Nanobody mutations against a Microbacterium helix-turn-helix transcriptional regulator

Target sequence: MTTQLNDTGLALGARVRVARVASGMKQSELAAECGVSRAAIGQWEAGLTEPSASKMFAIARATNQPLDWFAEGLDSVTVRPKRLELPTF

Starting nanobody: QVQLQESGGGLVQAGGSLRLSCAASGNTSGIIVMGWYRQAPGKERELVASIILFINTQYADSVKGRFTISRDNAKNTVYLQMNSLKPEDTAVYYCAAFTLRNYGGRRGHASDYQYWGQGTQVTVSS

A model of the two together, with the target as the first chain:
């Protein structure tokens, strides 16, 4: 159960594109922030390749979106086990 | 086939407030980002604030703490509350909307926002 919402089912690439557009950046500008080519941004956004972990941090910083929001695009297909990961204290 | 209509602009004294509204009509179900941009004479259009629907907001550094973007889900309407206005905020303000639907055939160079309003003038006098 999500707290707010917004589990739209978007995969990671779509989340990258949405965050970039919301931040007002062109693909070339995000590429510069991440130290990659514009083509690499296009491949990430289309879901053809995935950013490495270090590039995920760069994307989150550049777009000012929480990293865990992007991570939800990796978890969108995972069925939640029953009780889970919460600390059992 | 989305139309955006801004309202709420006008003339206001420095230190004052205005609230802009942007109403979306037409086939709005695919919109996932809405934002406000502004353009002063002789300058390029710049992002002021944006909202990823149901998720998060972003602001230009020059307006943080003074402007707030919000949304009314029931009316397909986004608002920009502008407080503590300065003469530097004088510009035409445009609403924009972005959908993912139209990117299927285009990679890498797809336009950012697909829909734009006609703009509303905000003038802040000293």

The site centres on a target helix carrying R17, V18, R20, V21 and A22. The nanobody lays I32, V33, I52, F98, L100 and Y113 against its nonpolar surface, while its D112 forms a salt bridge with target R20. Along one edge, binder N56 and Q58 hydrogen-bond to the target's T63 to Q65 stretch. Numbering is sequential along each chain, not by an antibody scheme.

All structures are computed, and each effect comes from comparing modelled interfaces rather than from measurement. Every trial mutates the incumbent, the best design so far, and is judged against it.

Trial 1, L100I+G108D, is predicted to be strongly deleterious. In CDR3, L100 rests against target L10 and V18, while G108 only grazes target Q27. Isoleucine stays hydrophobic but branches nearer the backbone, which may spoil that fit. The variant has no reliable pose, so its contacts are unknown.

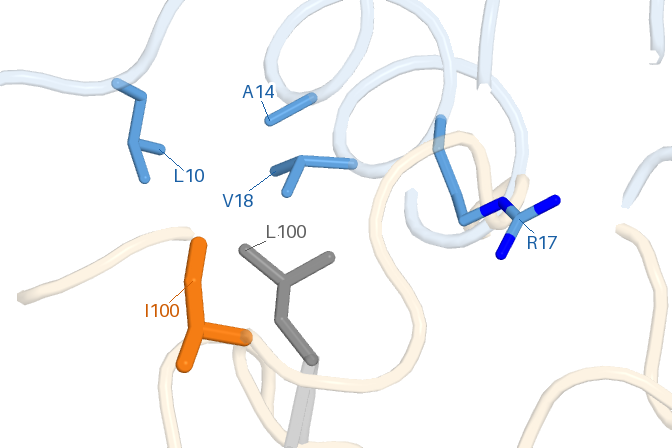
L100I overlaid on the earlier pose near target L10, A14, R17 and V18, with the old side chain gray, the new one orange and target residues blue. Each close-up shows one of several predicted models, with close polar atoms joined by dashes; some don't hold up in repeat predictions, and the text doesn't count them.

Trial 2 takes G108D alone, and it underperforms in silico, again without a dependable pose. Aspartate adds bulk and charge where the loop may need glycine's flexibility. The drop is smaller than in trial 1, suggesting that L100I carried a cost too.

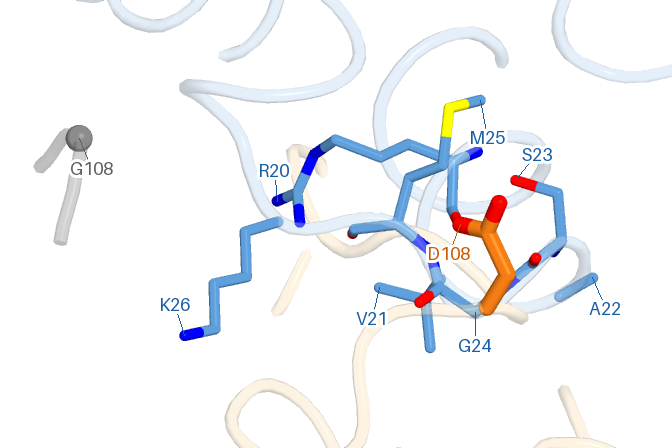
G108D overlaid on the earlier pose beside target R20 through K26.

In trial 3, F54L+F98E+Y103T is predicted to be deleterious. The binder gives up aromatic rings that meet the target at N6 (F54), R17 and V21 (F98), and R17 again (Y103). Glutamate could pair with arginine but offers little to valine. The pose is uncertain, and no single mutation can be blamed.

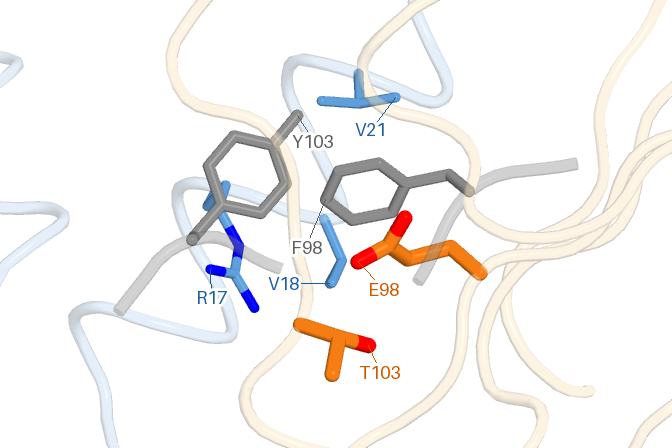
F98E and Y103T with target R17, V18 and V21.

Trial 4, F98R+L100N, underperforms by a wide margin in silico. These CDR3 positions cover target L10, V18, V21 and R17, and both turn polar, with the new arginine potentially facing a like charge. Lost hydrophobic cover is a plausible cause, though no trustworthy pose confirms it.

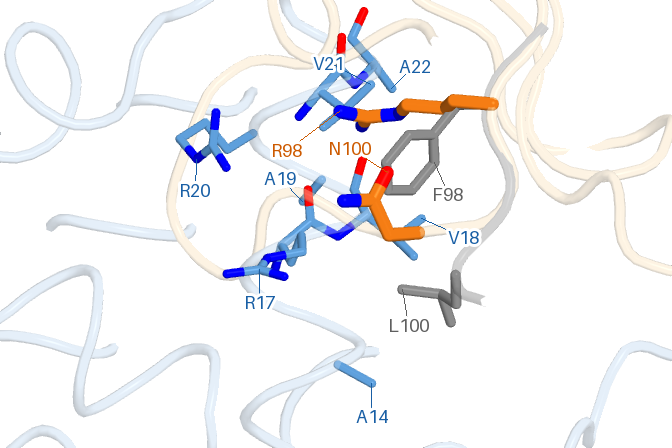
F98R and L100N overlaid on the earlier pose along the target helix from A14 to A22.

F98L by itself, in trial 5, is predicted to be deleterious, and its placement is unresolved. Leucine keeps the hydrophobic character but lacks the broad ring that lies against target R17 and V21. This incumbent seems to depend on that extra surface.

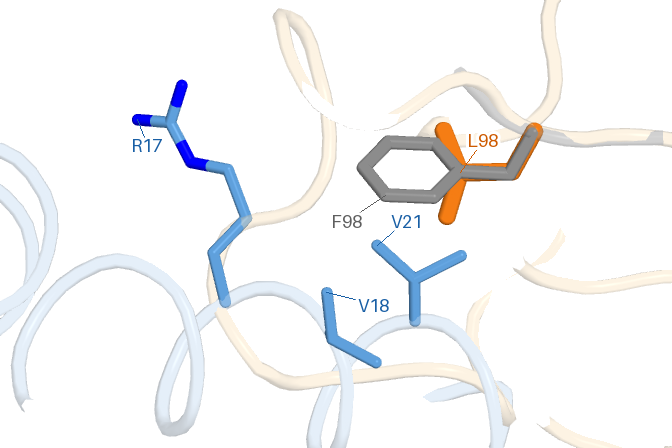
F98L overlaid on the earlier pose near target R17, V18 and V21.

Trial 6 alters CDR2 with S50T+I52F+F54L and underperforms in silico. Binder S50 hydrogen-bonds to the backbone of target A22, I52 sits among target V18, A22 and W69, and F54 touches target N6. Larger residues at 50 and 52 may crowd a close fit, but without a firm pose this is conjecture.

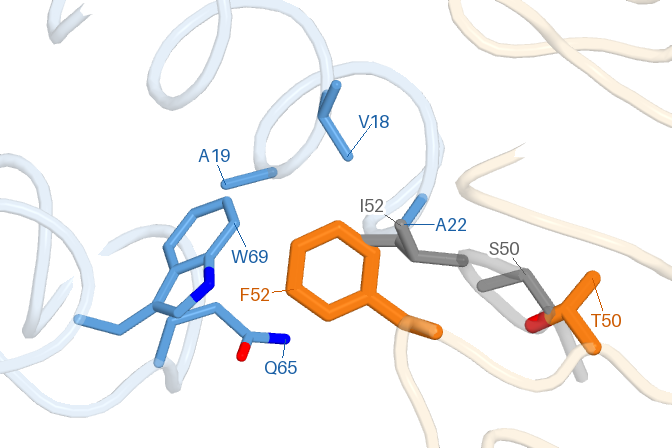
S50T and I52F with target V18, A19, A22, Q65 and W69.

For trial 7, F98L+G108N, the predicted effect is strongly deleterious. No credible pose emerges. The loss exceeds that of F98L alone, so asparagine probably adds a penalty. Since both a neutral and an acidic replacement fare poorly at 108, glycine's size or backbone freedom is a likelier explanation than charge.

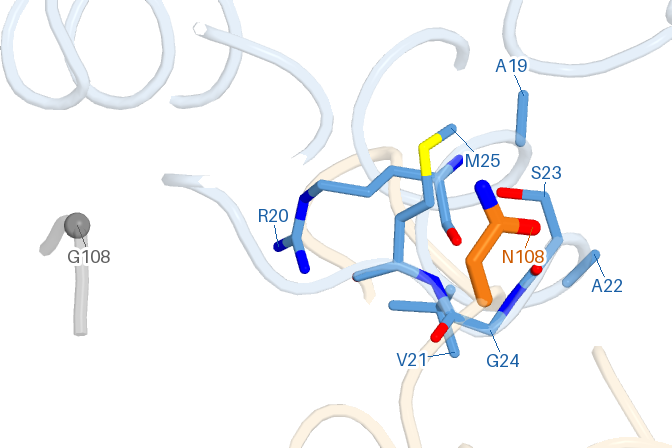
G108N overlaid on the earlier pose beside target A19 through M25.

Trial 8, H109P, outperforms the incumbent in silico. The CDR3 histidine lay against target R38, whereas in the shifted pose proline meets the target loop of G24, M25 and K26. Proline restricts the backbone and offers a compact nonpolar ring, which may settle CDR3 against this loop. H109P is carried forward.

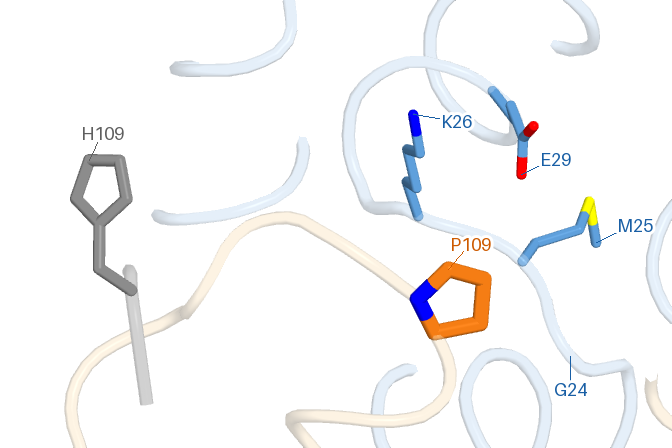
H109P near target G24, M25, K26 and E29, with the old binder overlaid on the new pose.

In trial 9, Y113S is predicted to be strongly deleterious. Binder Y113 covers target V21 and hydrogen-bonds to its backbone. Serine retains a hydroxyl but has neither the reach nor the ring, so it probably leaves the valine exposed. The variant cannot be placed with confidence.

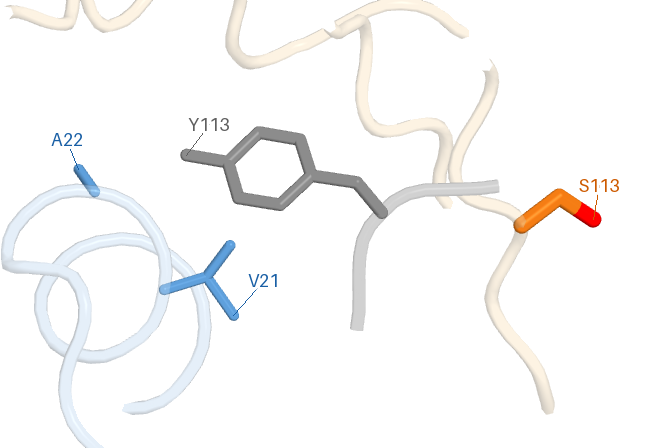
Y113S overlaid on the earlier pose next to target V21 and A22.

Trial 10, N56D+F98L+R107S, underperforms heavily in silico and yields no reliable pose. It puts a charge on the binder residue that hydrogen-bonds to target Q65, removes the ring at 98, and shortens an arginine that now has no stable target contact. F98L may contribute, given trial 5, but the effects cannot be separated.

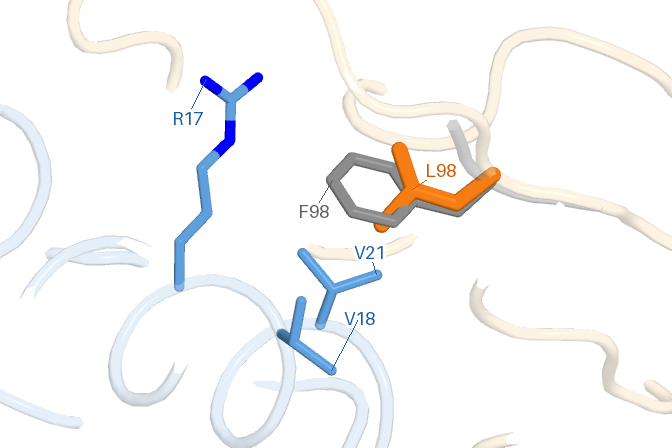
F98L overlaid on the earlier pose with target R17, V18 and V21.

Trial 11, L53R+N56R+R107D, is predicted to be beneficial. Where binder R107 had no lasting partner, D107 nestles against target K26, Q27 and R38 and hydrogen-bonds to the backbone of Q27 and to both backbone and side chain of S28. A carboxylate suits this spot, with backbone amides to accept bonds from and basic residues nearby. Binder R56 trades the bond to target Q65 for one to the N64 backbone, while R53 makes no consistent contact.

Elsewhere, the binder's backbone gains bonds from R101 to target R17 and from G105 to target R38, and its L100 moves from target V18 to A14. Binder Q58 and Y113 lose their bonds to the target backbone at N64 and V21. D107 offers the most persuasive explanation, but it is not tested alone. All three mutations enter the incumbent.

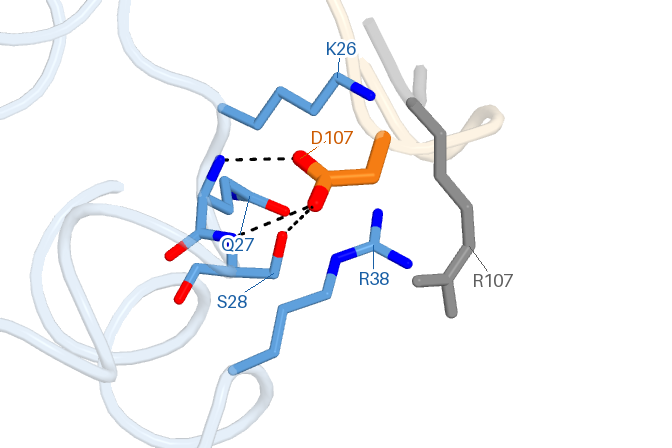
R107D with target K26, Q27, S28 and R38.

Trial 12, I32V+Q58S, underperforms in silico. In CDR1, valine still reaches target V18, but in CDR2, serine loses glutamine's bond to the target T63 backbone and only brushes its neighbours. The pose shifts: binder L100 regains target V18 and Y113 regains its bond to V21, while R101 and D107 lose their holds on target R17 and R38, respectively. Serine may be too short to anchor this edge.

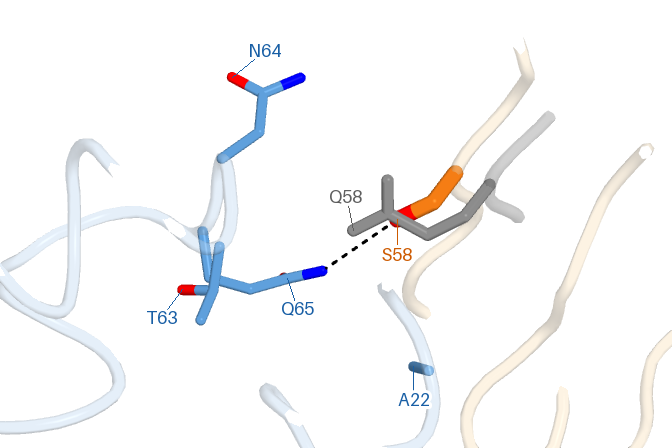
Q58S with target A22, T63, N64 and Q65.

D112L, in trial 13, is predicted to be deleterious. The binder loses its salt bridge to target R20 and a contact with V21, and leucine settles against target G24 and M25 instead. Binder I52 and R56 gain contact with target W69, but the R101 backbone bond to target R17 disappears. The new packing apparently cannot make up for the lost polar pairing.

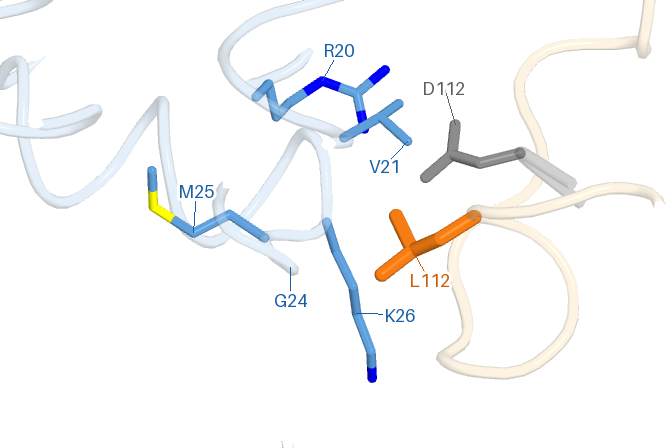
D112L with target R20, V21, G24, M25 and K26.

Trial 14, F54G, outperforms the incumbent in silico. By now binder F54 has no persistent target contact, and glycine has none either, so contacts do not explain the gain. Shedding an unused hydrophobic ring or freeing the CDR2 turn might help. F54G is kept.

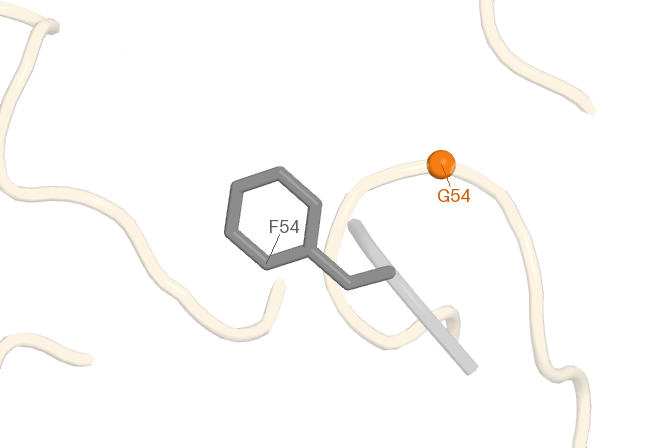
F54G with the old binder overlaid on the new pose and no target residue close enough to draw.

Trial 15 returns to F98L, which is predicted to be neutral. Phenylalanine spans target R17, V18 and V21, whereas leucine keeps only V21. Binder V33 picks up target V18, however, and the D112 backbone bonds to target R17. The ring seems less essential than in trial 5, perhaps because the interface now has more support elsewhere. The incumbent retains F98.

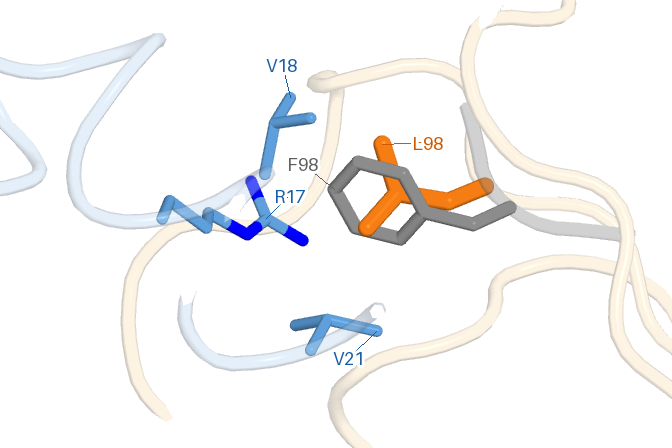
F98L with target R17, V18 and V21.

In trial 16, I32L+I55G is predicted to be beneficial. Binder I32 touched target V18, and leucine, branching farther from the backbone, reaches both V18 and L10. Position 55 has no steady partner before or after. Fuller coverage of the hydrophobic patch and a more flexible CDR2 could each contribute, and both mutations are carried forward.

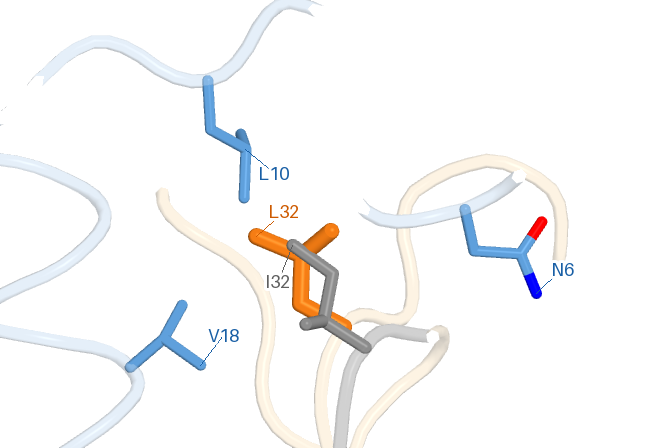
I32L with target N6, L10 and V18.

Trial 17, G54K+Q58W+D107Q, underperforms sharply in silico. Binder Q107 only skims target Q27 and R38, losing all of aspartate's hydrogen bonds. W58 lies against target A22 and S23 but gives up the bond to the T63 backbone, and K54 finds no partner. As the pose shifts, binder D112 gains a salt bridge to target R17, but N102 and Y103 lose that arginine and G105 loses its bond to target R38. Disrupting polar anchors on both sides of the helix probably accounts for the drop.

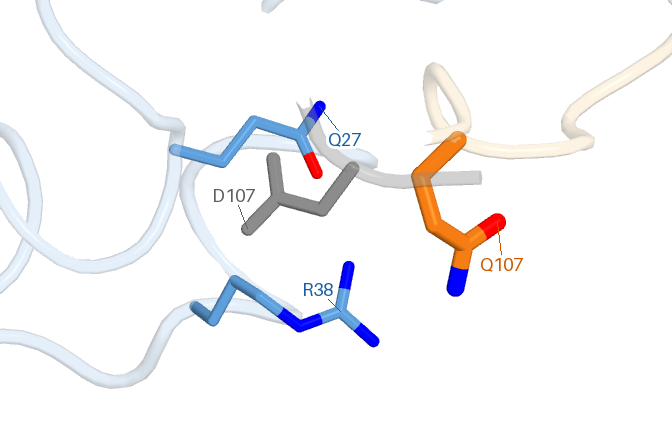
D107Q near target Q27 and R38, with the old binder overlaid on the new pose.

For trial 18, R53L+T99G, the prediction is strongly deleterious. Binder R53 now rests against target N6, whereas leucine merely grazes D7, and glycine removes the faint contact of binder T99 with target R17. The binder's N102 and G105 backbone bonds to target R17 and R38 also vanish, although Y113 regains its bond to V21. The direct changes look small for such a loss, so glycine may be loosening CDR3, but neither mutation is isolated.

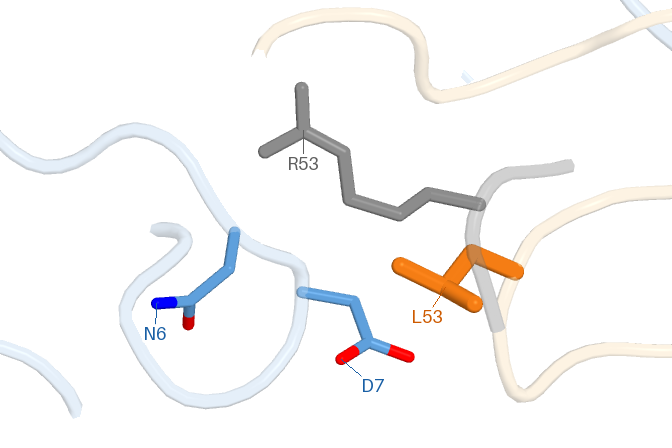
R53L with target N6 and D7.

The best design is the one from trial 16, which far outperforms the starting nanobody in silico and has a confidently predicted interface. It carries I32L+L53R+F54G+I55G+N56R+R107D+H109P.

Final nanobody: QVQLQESGGGLVQAGGSLRLSCAASGNTSGILVMGWYRQAPGKERELVASIIRGGRTQYADSVKGRFTISRDNAKNTVYLQMNSLKPEDTAVYYCAAFTLRNYGGRDGPASDYQYWGQGTQVTVSS

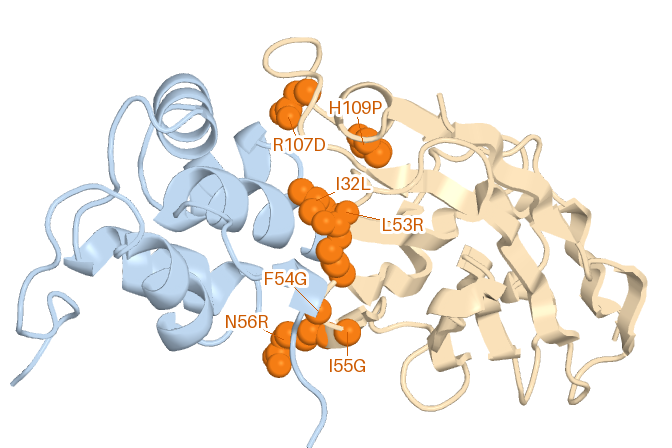
The final complex, with the target pale blue, the binder pale orange and side chains that differ from the start shown as orange spheres.

The predictions favor hydrophobic cover over target L10, A14, V18, V21 and A22, supplied by binder L32, V33, I52, F98, L100 and Y113. Tyrosine at 113 appears to matter more for covering V21 than for its hydrogen bond, which the best design lacks. Position 98 tolerates leucine in one later background, but phenylalanine is the safer choice.

Around that core, they favor acidic and hydrogen-bonding anchors: binder D112 against target R20, and binder D107 against target K26, Q27, S28 and R38. Binder S50, R56 and Q58 reach the target backbone at A22, N64 and T63, respectively. Loop shape seems to count too, with proline at 109 and glycine at 54 each supported by a single mutation. Evidence for L32, R53, G55, R56 and D107 comes only from combinations.

The predictions argue against making the hydrophobic core polar, shrinking Y113, or replacing the acids at 107 and 112 with neutral residues. More tentatively, they discourage enlarging binder S50, I52 or G108 and giving up R53, Q58 or T99.